A helical minibinder against a VVA0879 family protein

A tryptophan on a helix near the N-terminus is the landmark of this site on the target, a VVA0879 family protein from Latilactobacillus curvatus. Our binder has 79 residues. Every structure and binding effect here is computed, not measured.

The target sequence: MKEQTIQEWKADGSSLFGSNPKKWKFICPSCGHVQSGEEFEKLENCNDWQDVYTKCIGRFVDGKGCNWAAFGLFRTLGKGRKVDGKTEVFDFAMPNTEVDGNE

The starting binder: QSMRERVAEMVRDWREEIQGYRALDRIERRVAAASDDEVAAIGRELGEIILLYQKLVVTYALQGEQPPEAARRAMRANQ

Here is the predicted structure of the unmutated complex.
Amino acid sequence: MKEQTIQEWKADGSSLFGSNPKKWKFICPSCGHVQSGEEFEKLENCNDWQDVYTKCIGRFVDGKGCNWAAFGLFRTLGKGRKVDGKTEVFDFAMPNTEVDGNE
Amino acid sequence: QSMRERVAEMVRDWREEIQGYRALDRIERRVAAASDDEVAAIGRELGEIILLYQKLVVTYALQGEQPPEAARRAMRANQ
């Protein structure tokens, strides 16, 4: 599990996705779903888009994601990244910069 | 390791991190006395507290505040 300071976490998010944190993409370590705060803002049953950092979208909607959260009772190993020593959040997803068929 | 043992270890660890959040003191005592069915519900309550704190740490970091202290202050203000 990657460990970094809060300043490094902010720098990584900005470098990957720009200065608007609502556009930052995170990946659920359990199911691989990629999610953003913009998506969470649109959910009727999500009162705080910042749940995107720690809760898979499937906790709010059926049919995508799963019911994982950055902390759960059955978790024995961290599966995200740790910020400032103890705070666990989902990893950043990779920006979609690939083009079809040619690497 | 049993669910009771996992919950007990987690509440001890997170009391040191969150500091001054009385629900964690109560959870520690409750888990020792609870039935197995009750332990699962207590563990879910603990998990929601931890998720809230972690969200607040990164939320306040993005606002330029000192994240652990701002998160702790917010938790205490809402207890």
């Amino acid at each position: 599990m990657k460990e970094q300071t809060i300043q490094e976490w902010k720098a990584d998010g900005s470098s990957l996705f720009g200065s608007n944190p609502k556009k930052w993409k995170f990946i659920c370590p359990s199911c691989g779903h990629v999610q953003s705060g913009e998506e969470f803002e649109k959910l009727e049953n999500c009162n705080d888009w910042q749940d995107v950092y720690t809760k898979c979208i499937g906790r709010f909607v059926d049919g995508k994601g799963c019911n994982w959260a950055a902390f759960g009772l059955f978790r024995t190993l961290g599966k995200g990244r740790k910020v400032d020593g103890k705070t666990e959040v989902f990893d950043f997803a990779m920006p979609n910069t690939e083009v079809d068929g040619n690497e | 390791q049993s669910m009771r043992e996992r919950v007990a270890e987690m509440v001890r660890d997170w009391r040191e991190e969150i500091q001054g959040y009385r629900a964690l003191d109560r959870i520690e005592r409750r888990v020792a006395a609870a039935s197995d069915d009750e332990v699962a519900a207590i563990g879910r309550e603990l998990g929601e507290i931890i998720l809230l704190y972690q969200k607040l740490v990164v939320t306040y970091a993005l606002q330029g505040e000192q994240p652990p202290e701002a998160a702790r202050r917010a938790m205490r203000a809402n207890q």

Helix 3 of the binder makes most of the contacts. Its V58 and L62 meet that tryptophan, target W9, its K55 pairs with target D48 and D51, and its I50 and L51 lean on target F71. Helix 1 reaches target F71, L73, F74 and K86. Each variant is built on the best design so far, the template, and judged against it.

V58->I with A61->E appears strongly detrimental to predicted binding. In the template, binder V58 sits among target W9, Y53 and V89, while binder A61 touches target I6 and hydrogen-bonds through its backbone to target K10. The variant cannot be placed reliably, and either larger side chain could be responsible.

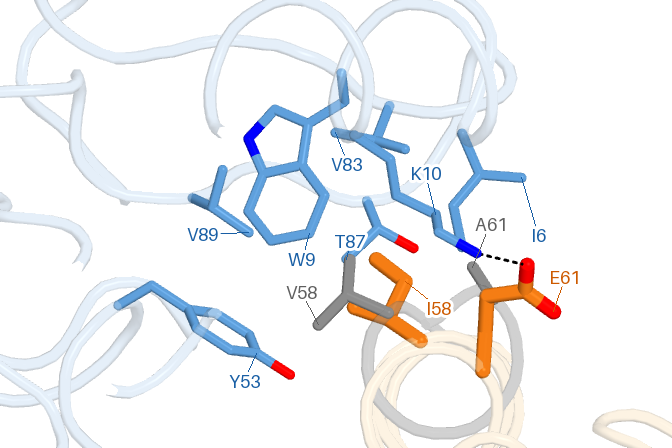
V58->I and A61->E, with old side chains gray, new ones orange, and target residues including I6, W9, K10 and Y53 blue. Here and below, any dashes link polar atoms that lie close in one sampled model; only those that persist from model to model count as bonds in the text.

After L51->N and Q54->S, predicted binding is better than the template's. Binder L51 lay against target A69, A70 and F71; the asparagine instead hydrogen-bonds to the side chain and backbone of target T54 and touches target K55. The serine keeps target T87 but gives up E88. In helix 1, D13 gains a salt bridge to target K86, while R6 loses its hydrogen bond to target L73 and M10 leaves target F71. The new polar pairings may outweigh the losses, though neither substitution can be credited alone. Both enter the template.

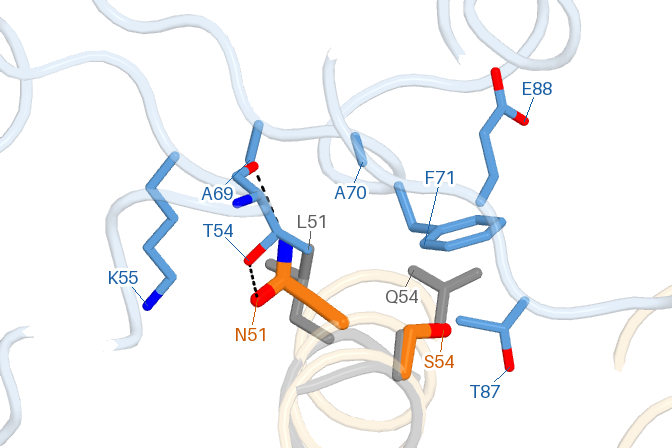
L51->N and Q54->S beside target T54, K55, F71, T87 and E88.

For N51->S with A61->I, the computed call is much worse. No dependable binding mode emerges. Serine may be too short to reach target T54 as the asparagine does, and branched isoleucine may crowd target I6.

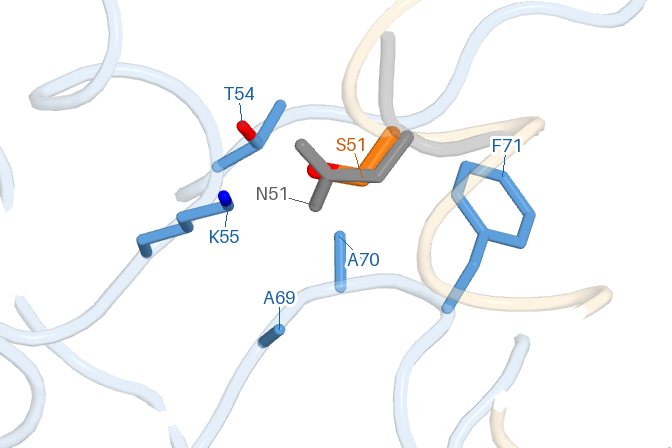
N51->S overlaid on the template's pose, near target T54, K55 and F71.

Adding R6->E and A61->V is expected to make binding far weaker. Binder R6 only grazes target F74 and R75, whereas A61 rests directly on target I6. That makes valine the likelier cause, but there is no trustworthy complex to check.

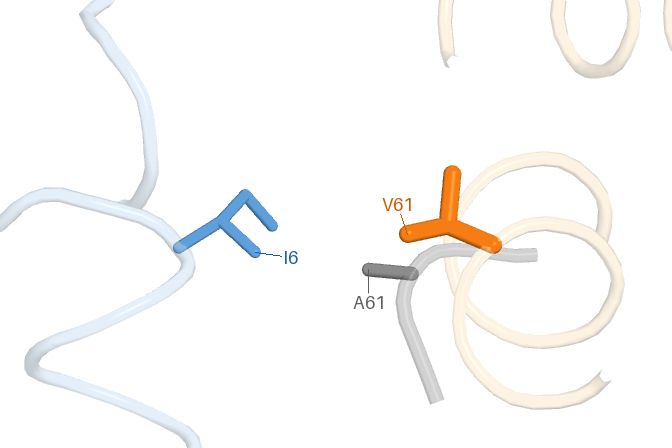
A61->V overlaid on the template's pose, next to target I6.

If A61->E is made alone, predicted binding is far poorer. This single substitution is enough to leave the binder without a convincing placement. Target K10 might seem a natural partner for glutamate, but I infer that the helix runs too close to target I6 and K10 to accommodate a long, charged side chain easily.

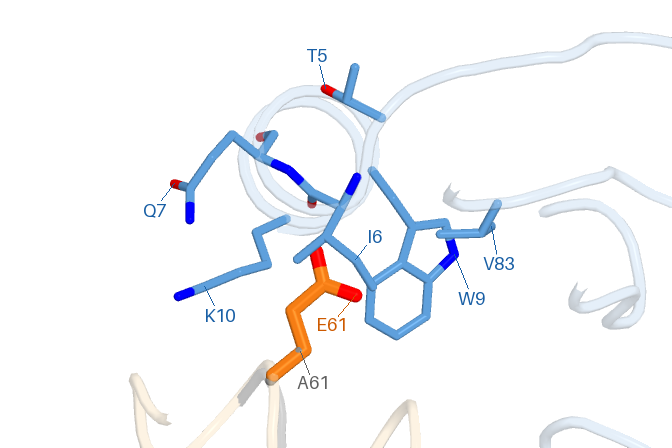
A61->E overlaid on the template's pose, among target I6, Q7, W9 and K10.

The binder bearing R44->Q is predicted to stick about as well as the template. Arginine just brushes target G72, and glutamine just brushes target L73, so little is traded. Binder N51 picks up a hydrogen bond to the backbone of target A70 without evident benefit, and the template keeps R44.

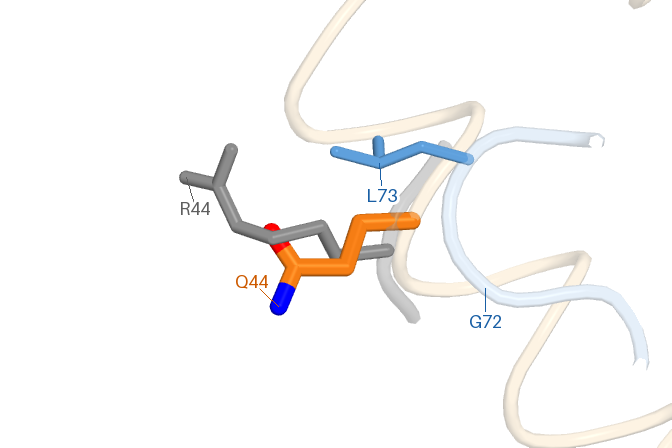
R44->Q near target G72 and L73.

I50->V with K55->Y appears very damaging in the prediction. The model finds no firm pose. Tyrosine cannot reproduce the salt bridges from binder K55 to target D48 and D51, and valine offers less surface to target F71. Lost charge pairing is a reasonable explanation, though it is not isolated here.

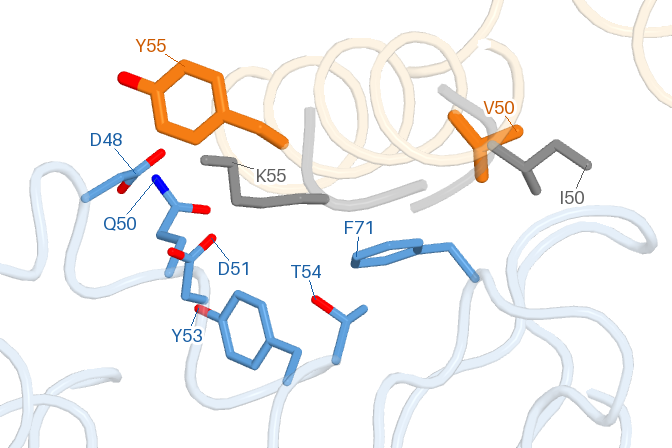
K55->Y and I50->V with target D48, Q50, D51 and F71.

After V58->I alone, modelled binding is worse than the template's. Isoleucine keeps target W9 and Y53 and exchanges V89 for I6. Elsewhere, binder D13 loses target K86, I50 loses target F71, and N51 loses the backbone of target T54. New contacts from binder R6 to target L73 and binder E48 to target F71 apparently do not compensate. One extra carbon seems to shift how this template sits, and V58 stays.

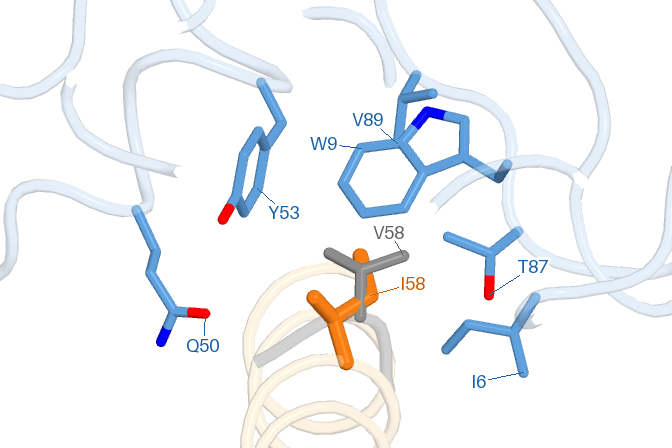
V58->I among target I6, W9, Y53 and V89.

For W14->Y, S54->Q and V58->L together, the prediction is much worse. Binder W14 lay against target F71 and K86, but tyrosine only skims K86. Glutamine still meets target T87, and leucine swaps target V89 for T87. Binder E17 takes over the K86 salt bridge from D13, while N51 gains target D51 but loses target K55 and the T54 backbone. Too much moves to assign a single cause.

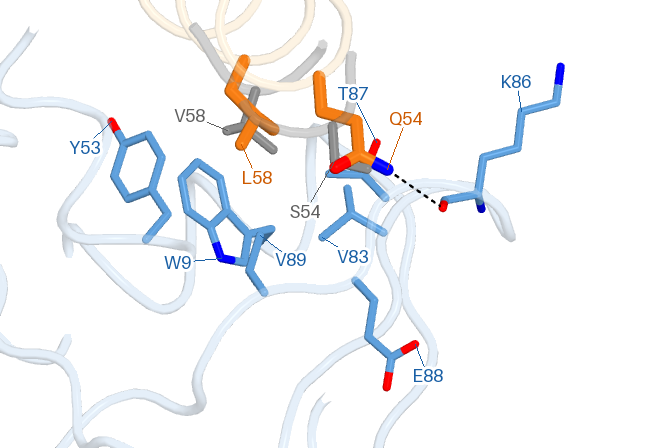
V58->L and S54->Q near target W9, Y53, T87 and V89.

Adding I50->L and L62->Y should, by the model, weaken binding greatly. Binder I50 normally rests on target F71, and L62 fits against target W9, P21 and W24. Tyrosine's hydroxyl may be awkward in that nonpolar patch, or leucine may fit F71 poorly; without a credible pose, both remain guesses.

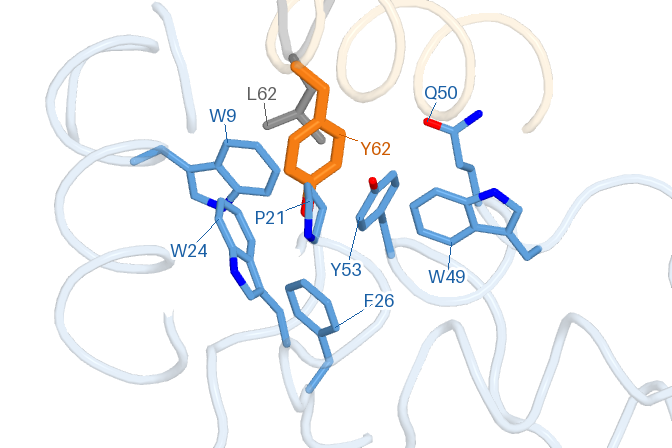
L62->Y overlaid on the template's pose, among target W9, P21, W24 and Y53.

If N51->L and V58->L are made, binding is expected to be far poorer. Binder L51 replaces the hydrogen bonds to target T54 with nonpolar contact to T54, A70 and F71. Binder L58 keeps the valine's partners and adds target V83 and T87. Broader contact is evidently not enough, perhaps because the hydrogen bonds matter more or because leucine's shape fits badly at 58.

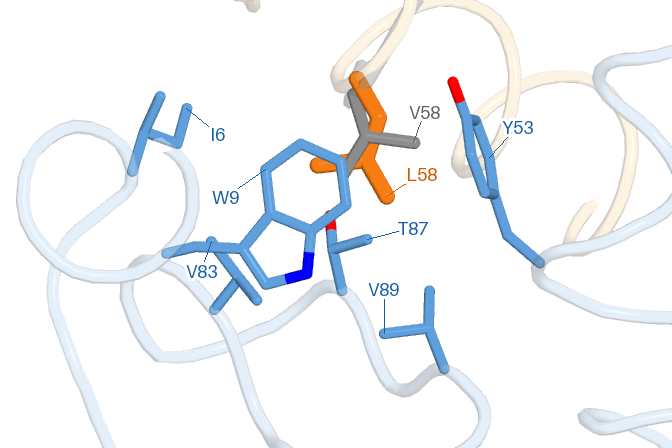
V58->L with target W9, Y53, V83, T87 and V89.

The binder bearing L46->E, K55->I and V58->K is computed to stick far worse than the template. It has no well-defined placement. Binder L46 made no consistent target contact, but the other substitutions remove the partner of target D48 and D51 and put a charge where valine met target W9, Y53 and V89. Both are plausibly costly.

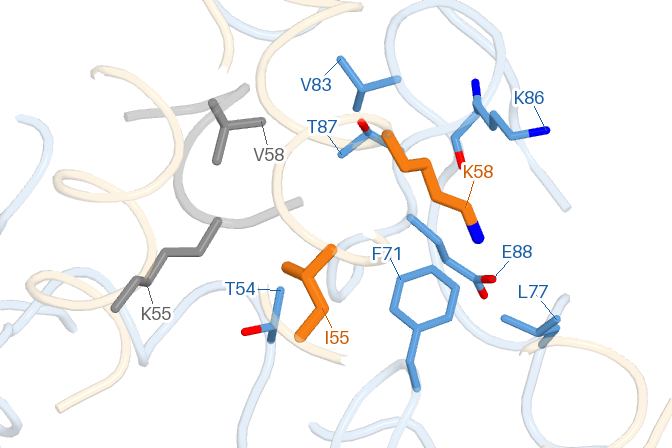
K55->I and V58->K overlaid on the template's pose, with target T54, F71, V83 and T87.

The combination of R6->M, V58->I and L62->F appears beneficial to predicted binding. Methionine settles on target L73, where arginine had only fleeting contact with that loop. Isoleucine holds target W9 and Y53, and phenylalanine adds target K10 to the leucine's W9, P21 and W24. Binder E48 and N51 both gain target F71, and N51 bonds to target D51 while releasing target K55 and the T54 backbone; the binder's D13 salt bridge also goes. Since V58->I alone was unfavorable, the gain probably depends on one or both of its companions. All three enter the template.

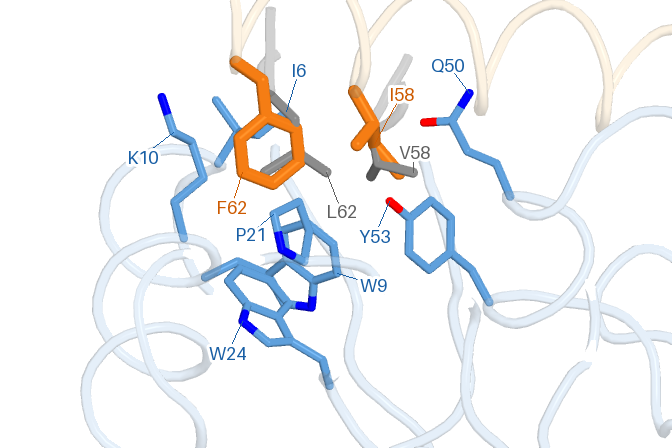
L62->F and V58->I among target W9, K10, P21, W24 and Y53.

After F62->L, predicted binding is far worse than the new template's. Leucine retains target K10 and P21 but loses both tryptophans, W9 and W24. This reversal isolates F62 as important here, probably because its broad ring spans the patch. Leucine did reach both tryptophans in earlier templates, so its fit seems to depend on the rest of the binder.

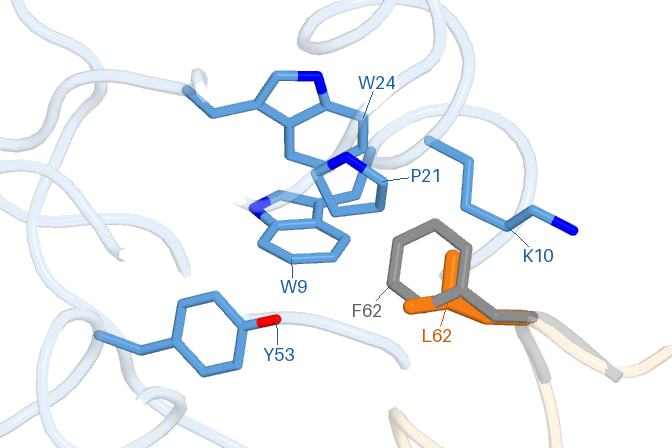
F62->L beside target W9, K10, P21 and W24.

For K55->Y with I58->F, the computed verdict is much worse. No reliable complex is found. The binder again loses the lysine that pairs with target D48 and D51, and phenylalanine may be too bulky for the isoleucine's place against target W9 and Y53.

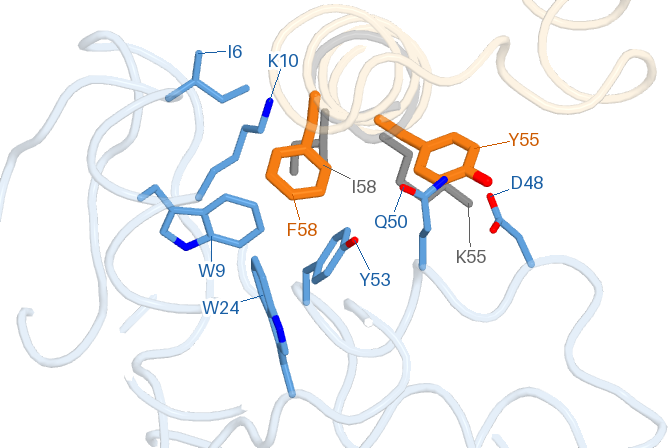
I58->F and K55->Y overlaid on the template's pose, with target W9, D48, Q50 and Y53.

Adding E48->P, N51->D and A61->I is predicted to make binding far weaker. The pose becomes uncertain, and each substitution has a possible cost. Proline can disrupt helix 3 and removes the salt bridge from binder E48 to target K55. Aspartate brings a like charge toward target D51, where asparagine made a hydrogen bond, and isoleucine adds bulk against target I6.

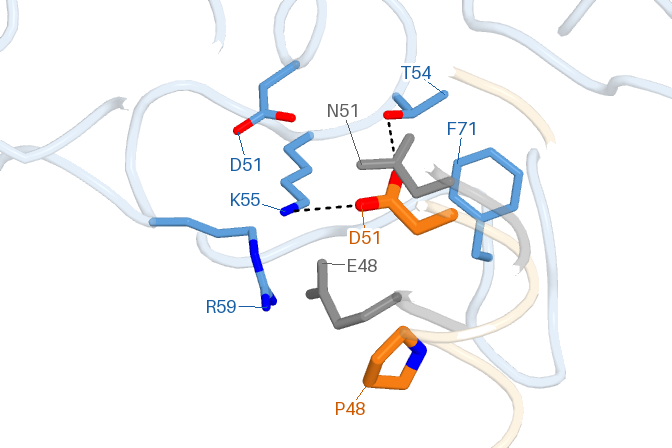
N51->D and E48->P near target D51, T54, K55 and F71.

If R44->E is made, binding is expected to be better. Binder R44 had no lasting contact in this template, whereas glutamate forms a salt bridge with target R59. Neutral glutamine made no difference in an earlier template, which suggests that the negative charge is what helps. E44 is carried forward.

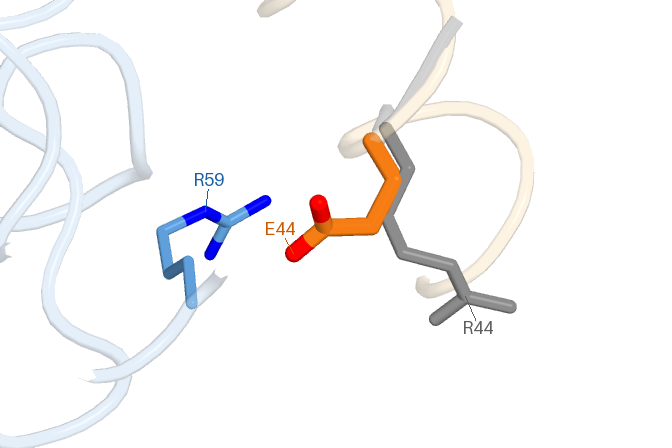
R44->E and target R59.

The binder bearing A61->E and F62->D is modelled as sticking far worse than the template. Glutamate does form a salt bridge with target K10, but the alanine's contact with target I6 and its backbone hydrogen bond are gone. Aspartate holds none of the phenylalanine's partners, and binder T59 loses its hydrogen bond to target Q50. A new ion pair seems poor compensation for that much packing.

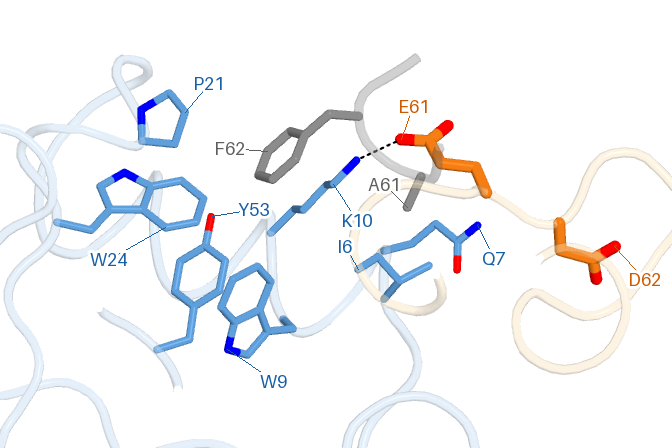
A61->E and F62->D with target I6, W9, K10, P21 and W24.

The best design overall carries R6->M, R44->E, L51->N, Q54->S, V58->I and L62->F. It is predicted to bind far better than the starting binder, with a confidently modelled interface.

Its sequence: QSMREMVAEMVRDWREEIQGYRALDRIERRVAAASDDEVAAIGEELGEIINLYSKLVITYAFQGEQPPEAARRAMRANQ

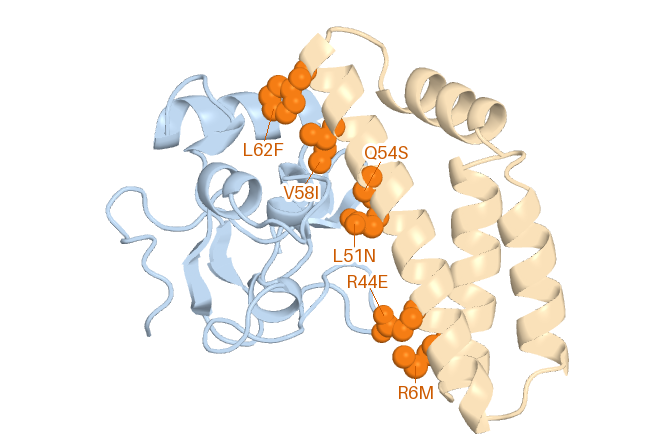
The final complex, with the target pale blue, the binder pale orange, and side chains that differ from the start as orange spheres.

Against this target, the predictions favor a helix with a closely fitted nonpolar end around target W9. Binder position 62 does best as phenylalanine, spanning target W9, K10, P21 and W24. Position 61 favors alanine against target I6; every variant with something larger fared far worse, though only glutamate was tried alone. Position 58 suits a beta-branched side chain against target W9 and Y53, either valine or, alongside M6 and F62, isoleucine.

Further along, they favor polar complementarity: binder K55 for target D48 and D51, binder N51 for target D51 and T54, binder T59 for target Q50, and binder glutamates at 44 and 48 for target R59 and K55. Binder I50 on target F71, S54 on target T87, M6 and M10 on target L73, and W14 and E17 on target K86 complete the surface, although their separate contributions are untested.

The clearest things to avoid are glutamate at binder 61 and a return to leucine at 62. With less certainty, since these came in combinations, the predictions also disfavor leucine, phenylalanine or lysine at 58, tyrosine or aspartate at 62, and giving up the binder's N51 or K55.